User: The target is Molybdenum-pterin-binding protein 2.

Target sequence: MTIQSINVRNQFRGTIKEIIEGPVLSEVDVTTPSGIVTSVITTRSVRELDLKPGREVIAFVKSTEVSIATL

Starting binder: SLSLAFRKKFIKVANAVVGQAMKELRKLPKSAVSKKLARATFRRVFKEFLKNNPELGITKEMIAHVEANEDDLVDFIHDEVTN

Predicted starting complex, target first:
Amino acid sequence: MTIQSINVRNQFRGTIKEIIEGPVLSEVDVTTPSGIVTSVITTRSVRELDLKPGREVIAFVKSTEVSIATL
Amino acid sequence: SLSLAFRKKFIKVANAVVGQAMKELRKLPKSAVSKKLARATFRRVFKEFLKNNPELGITKEMIAHVEANEDDLVDFIHDEVTN
């Protein structure tokens, strides 16, 4: 399932594995078929979105924020 | 892959440095807070944090990790202070 109201091409459906909460910033790790996707967001966002381990979410990133490297 | 303990310590350090940097920058008018000033403030606060908290045992690896995330943390600071 892809979020249709956000025109972002890089979307990774997954399940929250872990949240490391700080007073201002929190780290959210999402298990996806492509591996662990990590996001650092405001702790306010974690609370407003009611993010919890085990919750199904979509991690997404703007095309301009994707980096490419060779092996 | 980074251990859980390392990631928890990173979040603790990042919150302390970002929190202090934002506290200082909020004393200024929003129009005075450029991305360049936010970066300079972040760097100074981080340096002072390391000097003032030697007991935390911040490793060279942690310092490198914080520095690798500088752009994102500075962007966060600037957005939070100017919006």

Expert: All structures and binding outcomes here are computed predictions, not measurements.

User: What would you expect from applying L4F/R7M/L73N to the binder?

Expert: Expect much weaker binding than the starting design, our reference. On the binder's first helix, L4 rests against target E18 and I20, and R7 forms salt bridges with target E18, E27 and D29. L73, on the third helix, only grazes target L25. The candidate has no reliable pose. Losing arginine's charge is a plausible cause, but the swaps are not separated.

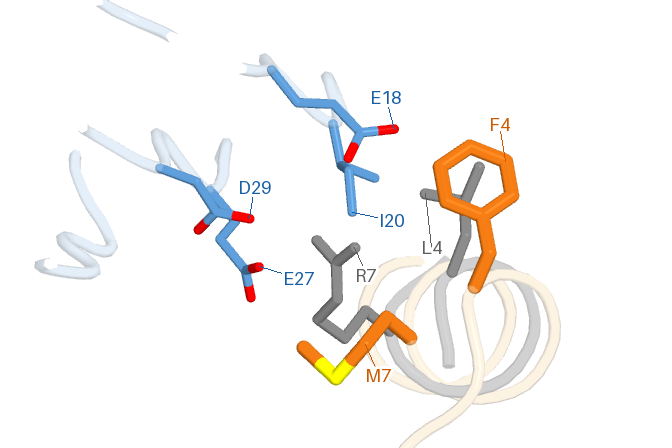
R7M and L4F overlaid on the reference pose near target E18, I20, E27 and D29, with old side chains gray, new ones orange and target residues blue. Here and below, any dashes link polar atoms that lie close in one sampled model; a bond that most other predictions lack is treated as absent in the text.

User: Which better describes K8L: a stronger binder than the reference, or a weaker one?

Expert: A weaker one, by prediction. Binder K8 lies against I20 on a target strand. Leucine might seem a natural partner for isoleucine, but the candidate cannot be placed confidently, so contacts do not explain the loss.

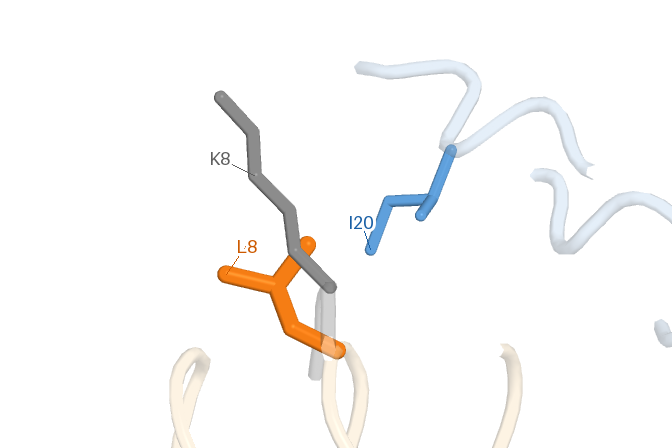
K8L beside target I20.

User: Is I11D predicted to be the better binder?

Expert: No, it is predicted to be far worse. Binder I11, on the first helix, contacts target I20 and E27. No dependable pose emerges, but aspartate would put a negative charge near E27, which probably repels it.

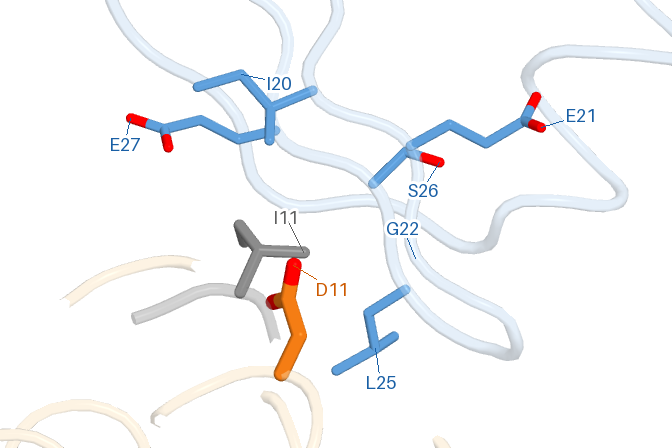
I11D among target I20, L25, S26 and E27.

User: Describe how R7E/F76D/E80L binds compared with the reference.

Expert: It is modelled to bind more weakly. R7E reverses the charge facing the target's acidic patch. On the binder's third helix, F76D puts a carboxylate where a ring covers target V24, L25 and T42, and E80L removes the salt-bridge partner of target R44. Any of these could hurt, and the new arrangement is uncertain.

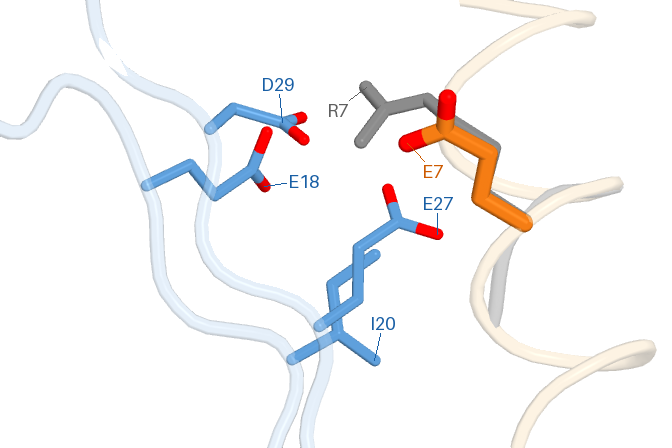
R7E overlaid on the reference pose near target E18, E27 and D29.

User: Would ordering N15M give me a better binder?

Expert: No, the prediction is a far worse one. Binder N15 nestles against the target's turn from G22 to L25 and hydrogen-bonds to the backbone of V24 and L25. Methionine's long, nonpolar side chain cannot replace those bonds, which may be why no clear pose emerges.

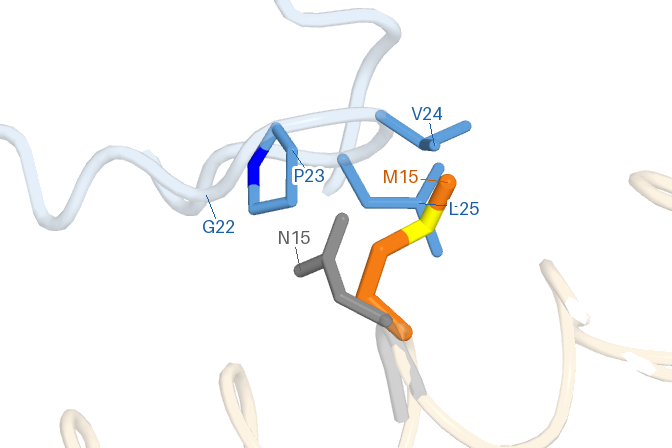
N15M overlaid on the reference pose near target G22, P23, V24 and L25.

User: What would you expect from R7K?

Expert: Expect weaker binding. Lysine keeps the charge, yet the candidate's placement is unreliable. Arginine's broad guanidinium group probably spans target E18, E27 and D29 better than a single amino group can.

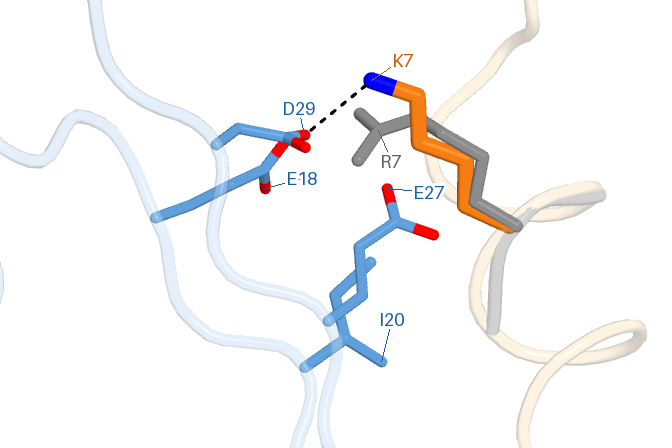
R7K facing target E18, I20, E27 and D29.

User: Is K8F stronger or weaker than the reference?

Expert: Weaker, as modelled. Phenylalanine could in principle take over lysine's contact with target I20, but no trustworthy pose shows that. Lysine's positive charge may be useful near this acidic surface.

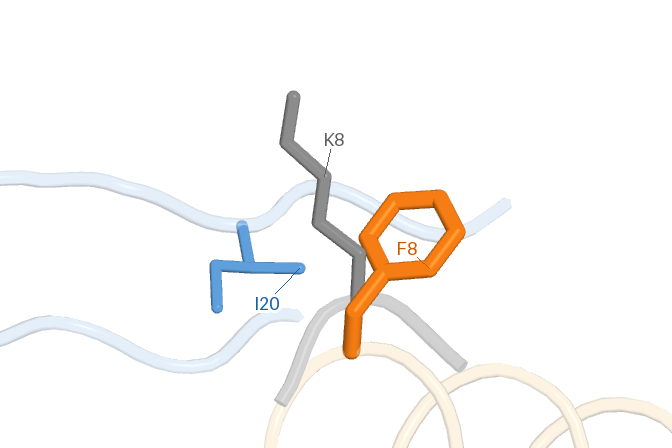
K8F beside target I20.

User: Is K8Q/L73F/F76Y predicted to be better?

Expert: No, predicted worse. These swaps remove the binder's charge beside target I20, add bulk near target L25, and put a hydroxyl on the ring that meets target V24, L25 and T42. With the swaps combined and the pose unresolved, none can be singled out.

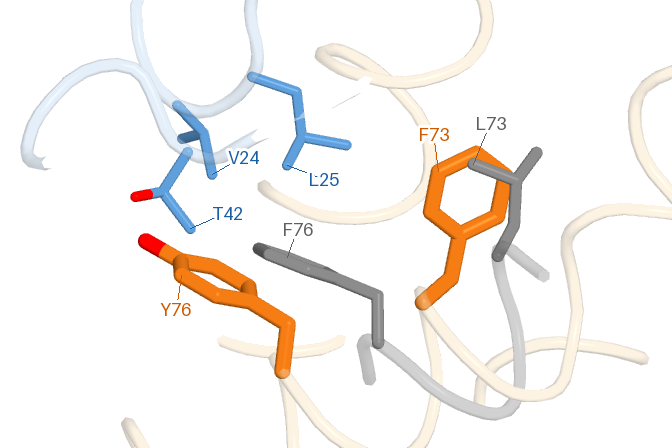
F76Y and L73F near target V24, L25 and T42.

User: How does K8Y bind compared with the reference?

Expert: It is predicted to bind more weakly. Whether tyrosine keeps lysine's contact with target I20 is unclear, since the pose is uncertain. Like leucine and phenylalanine it is uncharged, which fits a role for charge at binder position 8.

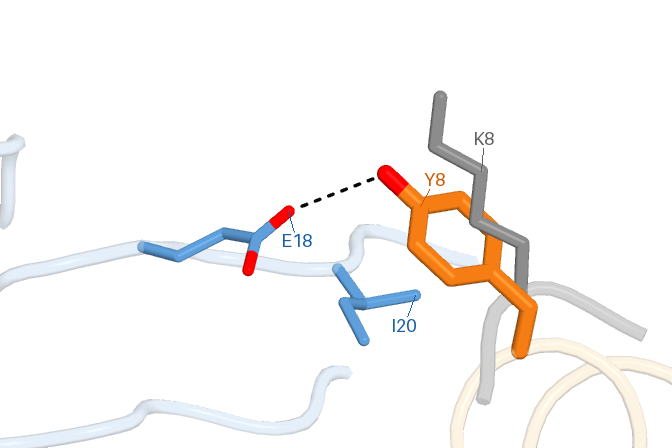
K8Y near target E18 and I20.

User: Would ordering R7Y improve on what I have?

Expert: No, it is computed to be a far worse binder. Tyrosine cannot form arginine's salt bridges with target E18, E27 and D29, and no convincing pose appears. The drop exceeds that for lysine, suggesting that charge matters as well as shape.

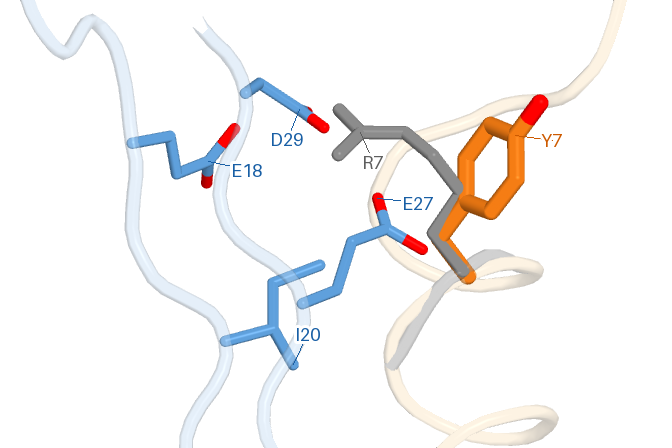
R7Y overlaid on the reference pose near target E18, E27 and D29.

User: What should I expect from V33I?

Expert: Expect roughly unchanged binding. Position 33 sits in a binder loop, where neither valine nor isoleucine makes lasting contact with the target. The starting design remains the reference.

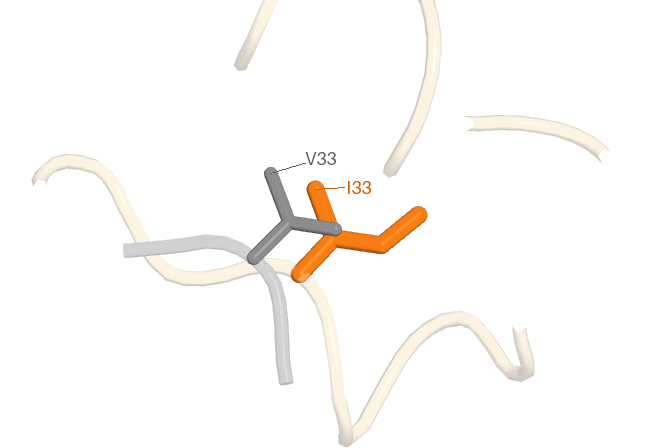
V33I, with no target residue close enough to draw.

User: Is I11S a stronger binder or a weaker one?

Expert: A much stronger one, by prediction, and it becomes the reference. Where isoleucine presses on target I20 and E27, serine only brushes target I20, E21 and G22. Elsewhere, binder F10 gains contact with target E27, binder F76 with target I41, and binder E80 with target T42, while binder K8 leaves target I20. The smaller side chain may let the helices settle differently, since its own contacts do not explain the gain.

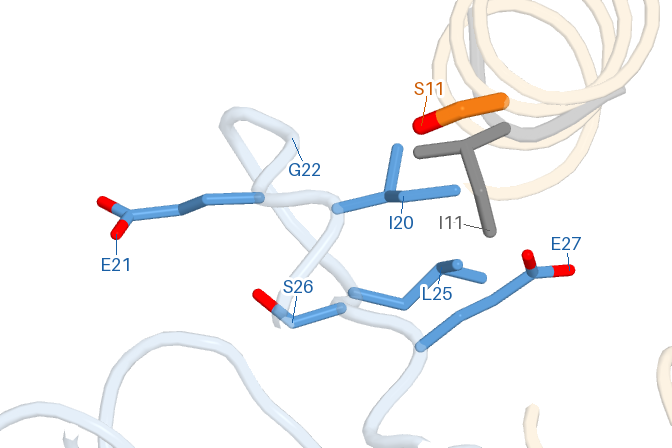
I11S near target I20, E21, G22 and E27.

User: Is S11I/D72H/F76I predicted to be the better binder?

Expert: Yes, predicted better, so this candidate is the new reference. Restored binder I11 again meets target I20 and E27. On the third helix, D72 has no steady partner, whereas H72 hydrogen-bonds to the backbone of target V40. Binder I76 keeps only target L25, giving up the ring's contacts with V24, I41 and T42. Binder K8 returns to target I20, and binder R7 replaces F10 in packing against target E27.

This design differs from the start only by D72H/F76I, so that pair helps. The new bond to a target strand is a possible reason, but neither swap appears alone.

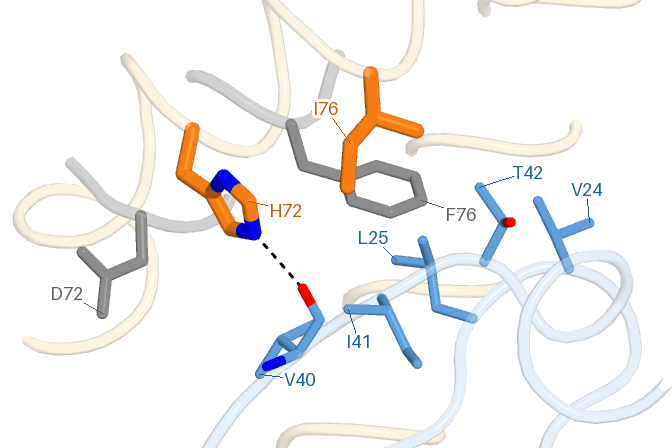
F76I and D72H near target V24, L25, V40, I41 and T42.

User: Describe how N15S binds compared with the reference.

Expert: It is modelled to bind more tightly, and the swap is carried forward. Serine keeps asparagine's hydrogen bonds to the backbone of target V24 and L25, while its packing shifts from target G22, P23 and L25 to P23 and V24. Binder L4 picks up target I20 and binder I11 adds target S26, although packing is lost between binder R7 and target E27, and between binder M22 and target V24. A shorter polar side chain may allow a closer fit to this loop.

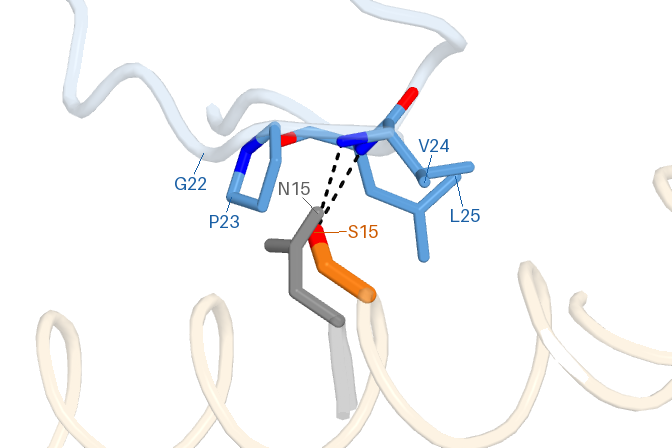
N15S against target G22, P23, V24 and L25.

User: Would ordering L4H/R7W/V18L give me a better binder?

Expert: No, expect a far worse one. Binder H4 keeps target I20 and adds a hydrogen bond to target E18, and binder L18 reaches target V24 as well as L25. But W7 merely leans on target E27 and T38, with arginine's salt bridges gone, and binder I11 loses target I20. The missing bridges probably outweigh the additions, in line with the single swaps at position 7.

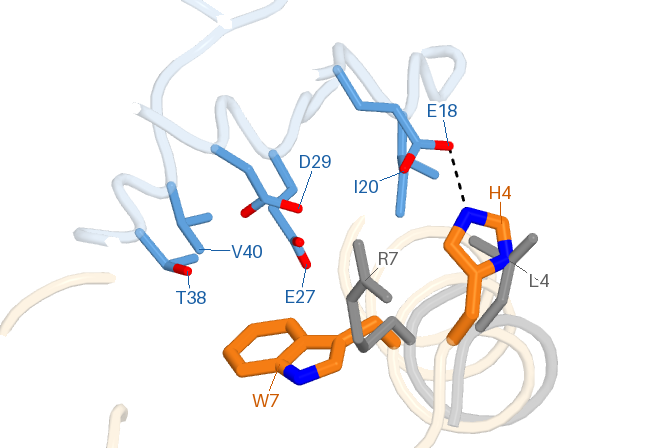
R7W and L4H near target E18, I20, E27, D29 and T38.

User: What would you expect from A14V/G19E/E80H?

Expert: Expect much weaker binding. On the first helix, V14 and E19 turn glancing contacts into packing against target L25 and V24, respectively, and binder H72 gains packing on target V40. However, H80 loses both glutamate's salt bridge with target R44 and its contact with target T42. That loss is a likely cause, though crowding from the other swaps cannot be excluded.

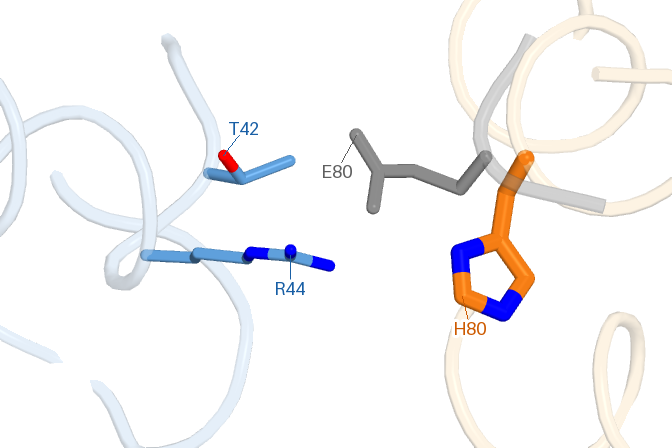
E80H near target T42 and R44.

User: Which design is best overall, and what does this target want?

Expert: The best carries N15S/D72H/F76I. It is predicted to bind far better than the start, with a confidently modelled interface.

Final binder: SLSLAFRKKFIKVASAVVGQAMKELRKLPKSAVSKKLARATFRRVFKEFLKNNPELGITKEMIAHVEANEDHLVDIIHDEVTN

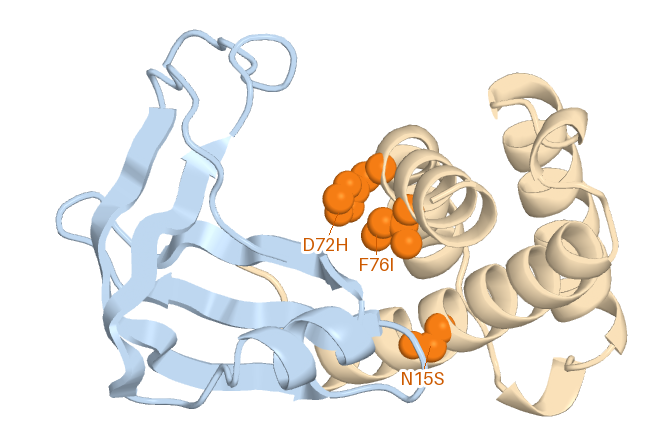
The final complex, with the target pale blue, the binder pale orange and side chains that differ from the start as orange spheres.

On the binder's first helix, the predictions favor arginine at 7 for target E18, E27 and D29, with L4 and K8 around target I20. Position 11 accepts isoleucine or serine, with serine far ahead in the starting background but untested alongside the later swaps. Position 15 does best with a small polar side chain that bonds to the backbone of target V24 and L25.

On the third helix, they favor H72 at the backbone of target V40 together with hydrophobic I76, which joins binder V18 against target L25. They also favor keeping acidic E80 opposite target R44.

They disfavor replacing binder R7, even with lysine, as well as leucine or aromatic rings at 8, aspartate at 11 and methionine at 15. Extra packing does not appear to make up for lost salt bridges.